An arginine set in a helix, with leucines close by, marked the site addressed on this bacterial ferrous iron transporter FeoA-like domain-containing protein. The binder was an antibody Fv, numbered sequentially along each chain. All structures and binding effects described here were computed, not measured.

Target sequence: MIPLSMVEKGKKVKVLRFRGGKGLEARLQNLGIMQGAVLTVINNSGGPVIVSRDNSRIVLGKGISHKVIVEYI

Starting Fv: VH: EVQLVQSGAEVKKPGESLKISCKGSGYSFTSYFIGWVRQMPGKGLEWMGFIYPEISFSNYAPSFQGQVTISADKSISTAYLQWSSLKASDTAMYYCARLEDNDFGMYLDSWGQGTLVTVSS VL: DIQMTQSPSSLSASVGDRVTITCRASQSVDGYLAWYQQKPGKAPKLLIYAADKLQSGVPSRFSGSGSGTDFTLTISSLQPEDFATYYCQQNFINIFTFGQGTKVEIK

In silico complex, binder last:
Amino acid sequence: MIPLSMVEKGKKVKVLRFRGGKGLEARLQNLGIMQGAVLTVINNSGGPVIVSRDNSRIVLGKGISHKVIVEYI
Amino acid sequence: EVQLVQSGAEVKKPGESLKISCKGSGYSFTSYFIGWVRQMPGKGLEWMGFIYPEISFSNYAPSFQGQVTISADKSISTAYLQWSSLKASDTAMYYCARLEDNDFGMYLDSWGQGTLVTVSS
Amino acid sequence: DIQMTQSPSSLSASVGDRVTITCRASQSVDGYLAWYQQKPGKAPKLLIYAADKLQSGVPSRFSGSGSGTDFTLTISSLQPEDFATYYCQQNFINIFTFGQGTKVEIK
Repeated sequence: MIPLSMVEKGKKVKVLRFRGGKGLEARLQNLGIMQGAVLTVINNSGGPVIVSRDNSRIVLGKGISHKVIVEYI
Repeated sequence: EVQLVQSGAEVKKPGESLKISCKGSGYSFTSYFIGWVRQMPGKGLEWMGFIYPEISFSNYAPSFQGQVTISADKSISTAYLQWSSLKASDTAMYYCARLEDNDFGMYLDSWGQGTLVTVSS
Repeated sequence: DIQMTQSPSSLSASVGDRVTITCRASQSVDGYLAWYQQKPGKAPKLLIYAADKLQSGVPSRFSGSGSGTDFTLTISSLQPEDFATYYCQQNFINIFTFGQGTKVEIK
């Protein structure tokens, strides 16, 4: 299991948990990023990570993407 | 030194098109988002949206979706804000700004000087 | 959308005064909050990021505090160059929202 910030472009991952506060978790859940959610990494060039979920694209800054723990699927 | 230099002031009539520019220098242009902020005369700051030039990914605040186009030409390190048909209510100062991204979030750490757009009959 | 409400909308103060400006978010933004200063005819300038961290080159009389929904910008001893409008901004995820601004005027 690894931080989302380390996942390469084009890979699919499943969200396992968060290392952030409850505000971060609630905001991400409102965007559909919760435990068990499947994300495709659209871009990761070392800065913000862009993910796709259900054809919606979401930008996660480096600080936030480091706090989202995922596994490859 | 990070610099964002915007195109000059514009005086336009309703119904005309306009494309204003924001040229970045002193950093890796494609590695950072460029945001756009509107400030109507005597009013506060309003977030409009951003572009990530590396992949031409744009995202808009709800009230600006469908009202403007945010684009970039990474070969000349330039972001654009564009209207197809200006309204008098588009009269405002428009700022571009670079989004710094670090472990503590994303912040507007460098700003352009602003472009005044005046739309009147 | 997360709404940001600043208080007061304006204030008058003298050089040397301690000035406090508050910002309230409609829902928790944890510590993802910035403060900007804008002088008339000029672009805004980043003062504080991550609620309490001072941007490089910003004088130490500026400080930020708070987390969750309630945040404060403090100027410990107001200087002539600090008369400006101050904006908070949540920068949590995707959509960024500014407060309406607080104008600090000379008394």

Residues given without a chain belong to the target. Each round was compared with the baseline, the best design up to that point.

Carrying heavy-chain E54H and D101N, the Fv was probably a stronger binder than the starting design, and it became the baseline. Heavy-chain His54, like the glutamate, only grazed Asn43 and Ser45. Heavy-chain Asn101, in CDR-H3, kept Pro48 and the hydrogen bond to the Lys62 backbone but stopped packing against Gly61 and Lys62. These contacts did not explain the gain.

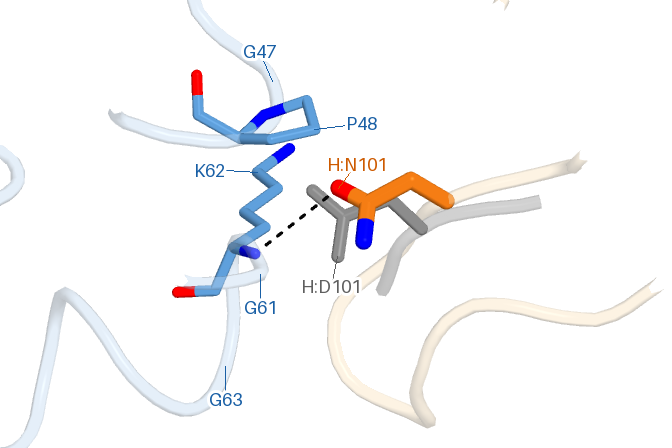
Heavy-chain D101N near Pro48, Gly61 and Lys62, with the old side chain gray, the new one orange and target residues blue. In every panel, a dashed line is a polar contact in that particular model; a bond that most other predictions lack is treated as absent in the text.

Against the target, light-chain D30G and I93L made for a much worse predicted binder. Light-chain Asp30 had lain lightly against Gly23 and Leu24, while light-chain Ile93, in CDR-L3, had nestled among Arg27, Leu28, Leu31, Leu60 and Ile64. The variant could not be placed reliably, so its contacts were unknown.

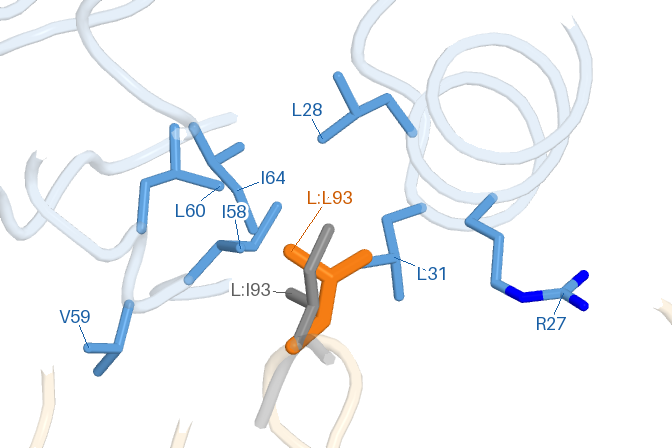
Light-chain I93L with Arg27, Leu28, Leu31, Leu60 and Ile64.

As a variant of the baseline, light-chain I93L with N94Q was predicted to bind far more weakly. The leucine lost Leu31, Leu60 and the backbone hydrogen bond to Arg27, suggesting that its different branching fitted this hydrophobic pocket poorly. The glutamine kept Ile58 and the bond to the Val59 backbone, but not that to Arg57.

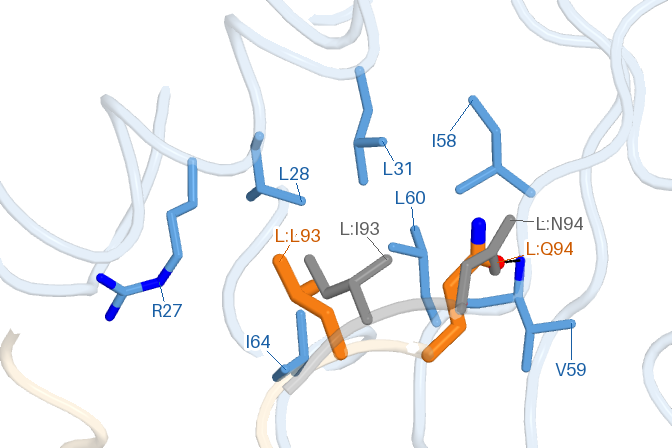
Light-chain I93L and N94Q beside Arg27, Leu31, Ile58 and Val59.

With light-chain F92L and N94Q, predicted binding improved, and both changes were carried forward. Light-chain Leu92 still lay against Leu24 and Arg27, though no longer Ile64, and light-chain Asp30 gained a hydrogen bond to the Gly23 backbone. The glutamine behaved as before, which pointed to I93L as the previous round's likelier liability.

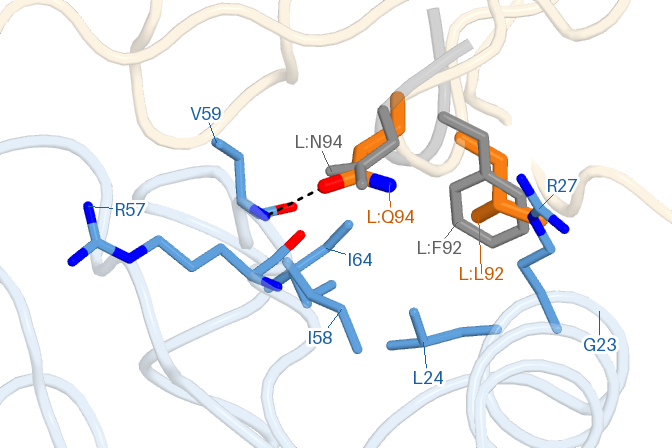
Light-chain F92L and N94Q near Leu24, Arg27, Ile58 and Val59.

The Fv bearing heavy-chain D103E and light-chain I93L underperformed the baseline in modelled binding. The longer glutamate lost the aspartate's hydrogen bond to His66. The leucine picked up Leu24 but again gave up Leu31 and the backbone bond to Arg27.

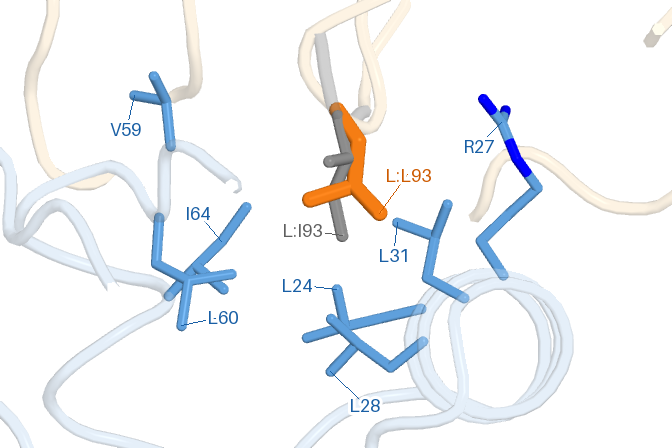
Light-chain I93L among Leu24, Arg27, Leu28 and Leu31.

Carrying light-chain Q27F and S28R, the Fv was probably a weaker binder than the baseline. These CDR-L1 positions had scarcely reached the target; now the phenylalanine met Ala26 and Arg27, and the arginine met Gly23. Heavy-chain Met106, however, left Val59. Positive charge may also have been unwelcome near Lys22 and Arg27.

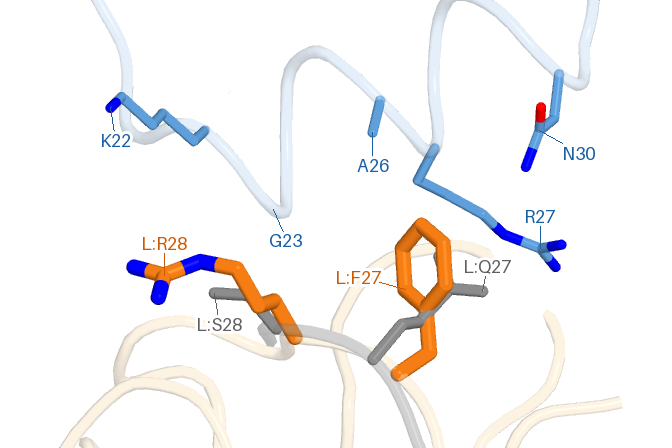
Light-chain Q27F and S28R beside Lys22, Gly23, Ala26 and Arg27.

Against the target, heavy-chain F33L and N101D made for a better predicted binder, which became the baseline. The smaller leucine in CDR-H1 kept Pro48 and released Val59. The restored aspartate packed against Lys62 again, plausibly helped by their opposite charges, and heavy-chain His54 gained a hydrogen bond to Ser45. Neither change could be credited alone.

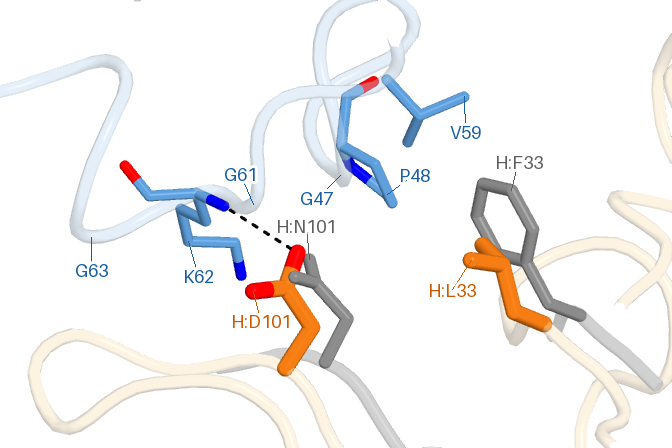
Heavy-chain N101D and F33L around Pro48, Val59 and Lys62.

As a variant of this baseline, heavy-chain D103A with light-chain S28F was predicted to bind about equally well and was not retained. The alanine could not hydrogen-bond to His66, while the phenylalanine reached Lys22. Either that bond mattered little or the new packing offset its loss.

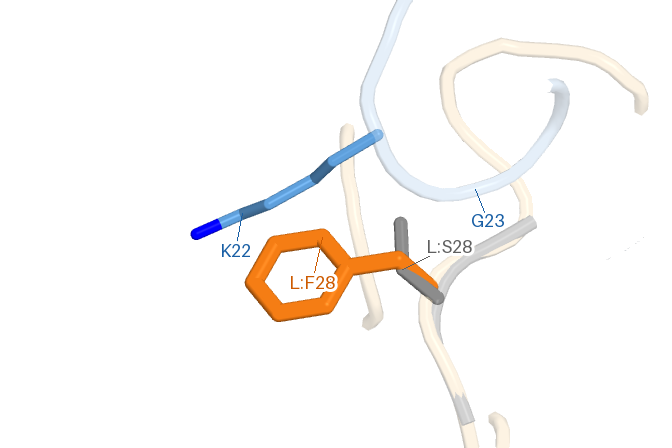
Light-chain S28F beside Lys22 and Gly23.

With heavy-chain L33I and D103F, computed binding held roughly steady, and the baseline stood. The isoleucine touched Pro48 as the leucine had. The phenylalanine replaced the His66 hydrogen bond with packing on Gly63 and His66, again suggesting that the bond was dispensable.

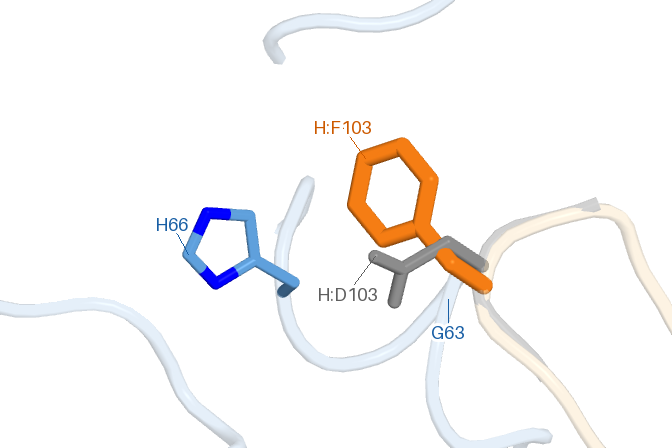
Heavy-chain D103F beside Gly63 and His66.

The Fv bearing heavy-chain F50M and light-chain I93V roughly matched the baseline in predicted binding, without displacing it. The methionine only brushed Val59, where the ring had packed. The valine lost Leu24, Leu28, Leu60 and Ile64, yet kept Leu31 and the packing and backbone bond at Arg27, perhaps because it shares isoleucine's β-branching.

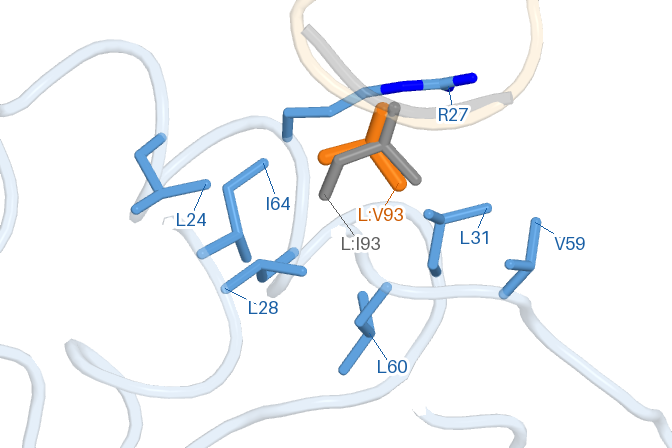
Light-chain I93V among Leu24, Arg27, Leu28 and Leu31.

Carrying light-chain D30L and I95E, the Fv was probably a far weaker binder than the baseline. Light-chain Asp30 had hydrogen-bonded to the backbone of Gly21, Gly23 and Leu24, where a helix begins and a carboxylate can cap exposed amides. Leucine could only pack there. The glutamate made no lasting contact, whereas the isoleucine had grazed Arg27.

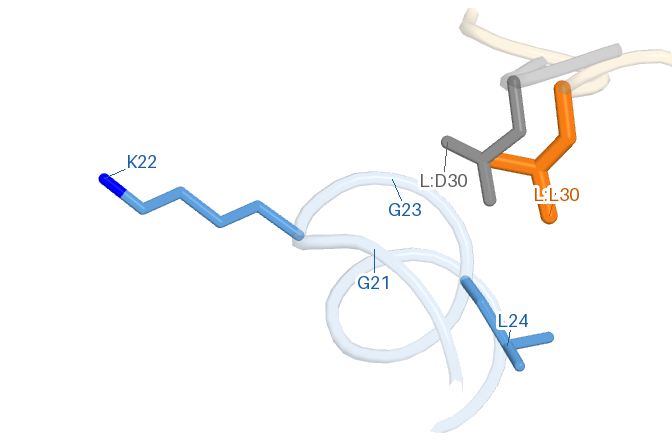
Light-chain D30L beside Gly21, Gly23 and Leu24.

Against the target, heavy-chain D103N and light-chain D30Q made for a worse predicted binder. Both amides preserved the aspartates' hydrogen bonds, to His66 and the helix start respectively, although heavy-chain His54 lost Ser45. Since alanine and phenylalanine had been tolerated at heavy-chain 103, the missing charge at light-chain 30 seemed the likelier cause.

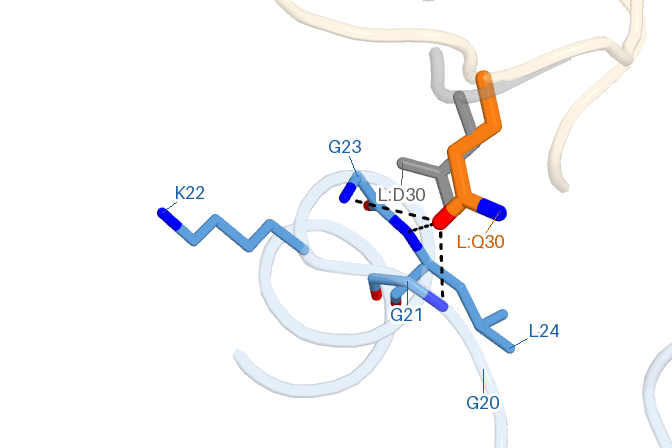
Light-chain D30Q beside Gly21, Lys22, Gly23 and Leu24.

As a variant of the baseline, light-chain D30S with I93V was expected to bind much more weakly. The short serine lost the capping bonds and hardly reached Gly23, while the valine left the pocket and merely skimmed Asn30. Valine had been tolerated earlier, so it may have depended on the aspartate to hold the pose.

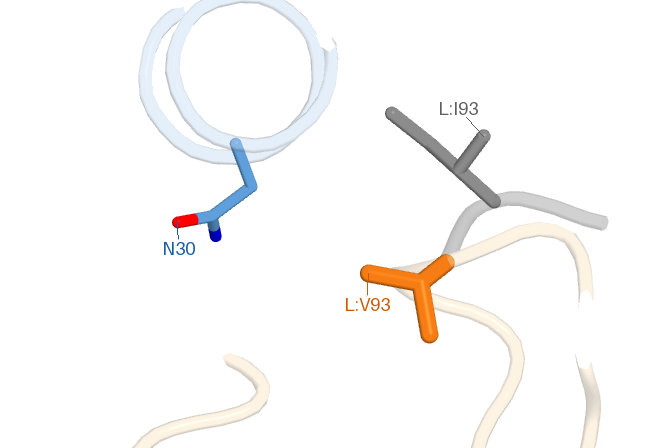
Light-chain I93V near Asn30, with the old binder laid onto the new pose.

With heavy-chain F50Y and light-chain L92N, predicted binding weakened sharply. The tyrosine loosened from Val59, and the asparagine hydrogen-bonded to Arg27 but gave up Leu24. New hydrogen bonds from CDR-H3 to Gly63 and Lys67 apparently could not repay the lost hydrophobic contact.

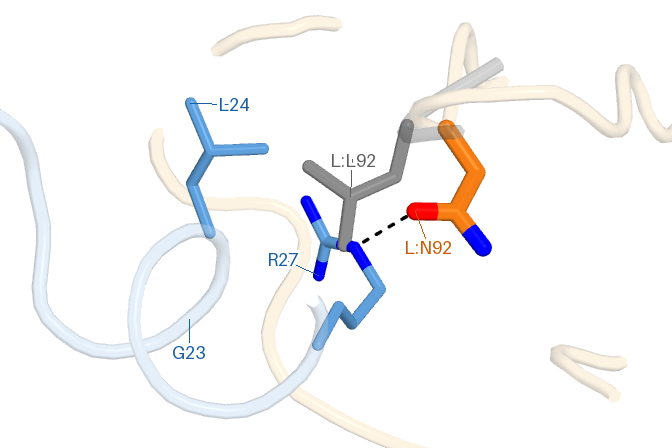
Light-chain L92N beside Gly23, Leu24 and Arg27.

The Fv bearing light-chain D30I and L92V fell short of the baseline in modelled binding. The isoleucine packed on Gly23 and Leu24 but could not cap the helix, and the shorter valine kept Arg27 without reaching Leu24. Light-chain Ile93 also lost Leu24 and its backbone bond to Arg27.

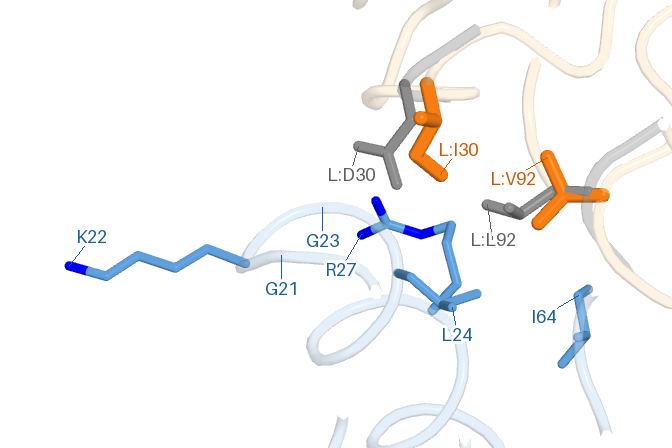
Light-chain D30I and L92V near Gly21, Gly23, Leu24 and Arg27.

Carrying heavy-chain H54N and light-chain I93F, the Fv was probably a much weaker binder than the baseline. The asparagine preserved the Ser45 hydrogen bond, so suspicion fell on the phenylalanine, which reached Ile58 but lost Leu24 and all contact with Arg27. The ring may have been too bulky, since light-chain Tyr32 and Gln94 also lost packing.

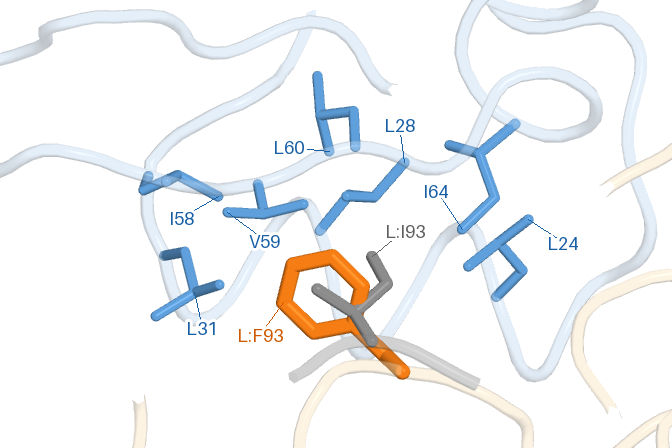
Light-chain I93F among Leu28, Leu31, Ile58, Leu60 and Ile64.

Against the target, heavy-chain Y52K and D101Q made for a far worse predicted binder. The lysine exchanged the tyrosine's packing on Pro48 and Ile50 for hydrogen bonds to Asn43 and the Pro48 backbone, probably a poor trade on a nonpolar patch. The glutamine kept the Lys62 backbone bond but shifted from Gly61 to Gly47.

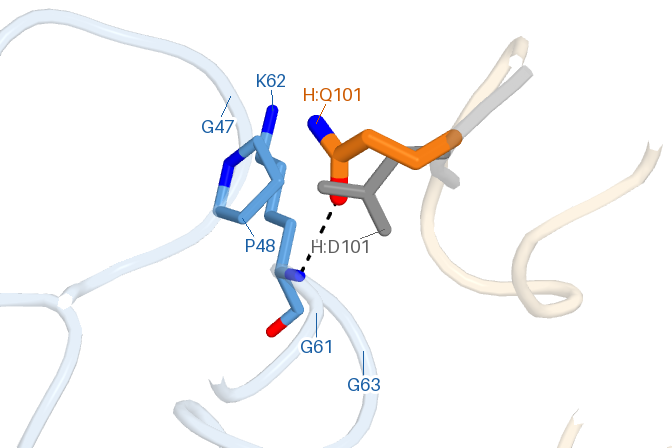
Heavy-chain D101Q beside Gly47, Pro48, Gly61 and Lys62.

As a variant of the baseline, heavy-chain L33R with light-chain S28D was predicted to be a weaker binder. The arginine still met Pro48 and the aspartate now packed on Gly23, but heavy-chain Tyr52 lost Ile50, heavy-chain Met106 lost Pro48, and light-chain Ile93 lost its bond to Arg27. A long, charged side chain may have disturbed the cluster around the proline.

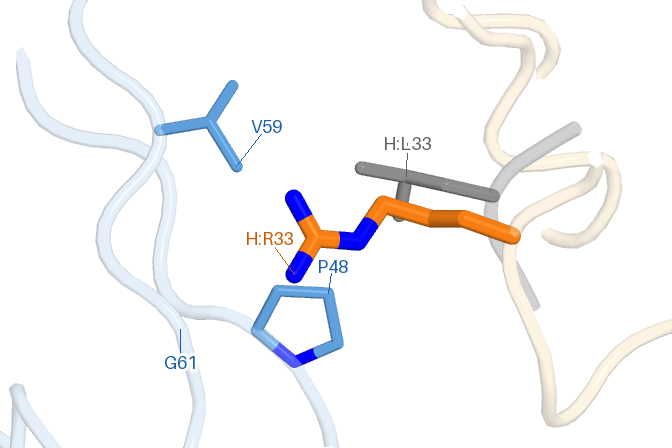
Heavy-chain L33R near Pro48, Val59 and Gly61.

The best design was therefore that of the seventh round, carrying heavy-chain F33L and E54H and light-chain F92L and N94Q. It had a confidently modelled interface and was predicted to bind far better than the starting Fv.

Final Fv: VH: EVQLVQSGAEVKKPGESLKISCKGSGYSFTSYLIGWVRQMPGKGLEWMGFIYPHISFSNYAPSFQGQVTISADKSISTAYLQWSSLKASDTAMYYCARLEDNDFGMYLDSWGQGTLVTVSS VL: DIQMTQSPSSLSASVGDRVTITCRASQSVDGYLAWYQQKPGKAPKLLIYAADKLQSGVPSRFSGSGSGTDFTLTISSLQPEDFATYYCQQNLIQIFTFGQGTKVEIK

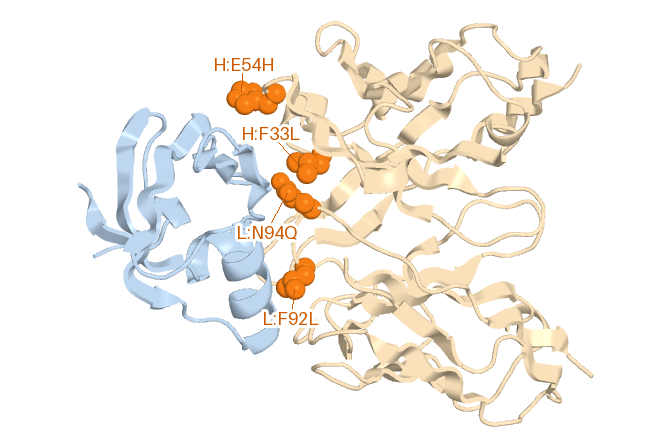
The final complex, with the target pale blue, the binder pale orange and side chains differing from the start as orange spheres.

Although changes were always paired, the predictions consistently favored a few features. In the light chain, these were aspartate at 30 to cap the helix at Gly23, leucine at 92 against Leu24 and Arg27, and a β-branched residue at 93, most dependably isoleucine, in the pocket by Leu31. Glutamine at 94 served to hydrogen-bond the Val59 backbone. In the heavy chain, they favored leucine or isoleucine at 33 and aromatic residues at 52 and 57 over Pro48, Ile50 and Val59, with histidine at 54 near Ser45 and aspartate at 101 beside Lys62. Heavy-chain 103 appeared permissive. The predictions argued against removing the capping aspartate, placing leucine or phenylalanine at light-chain 93, and trading hydrophobic packing for polar or charged side chains, even when these added hydrogen bonds.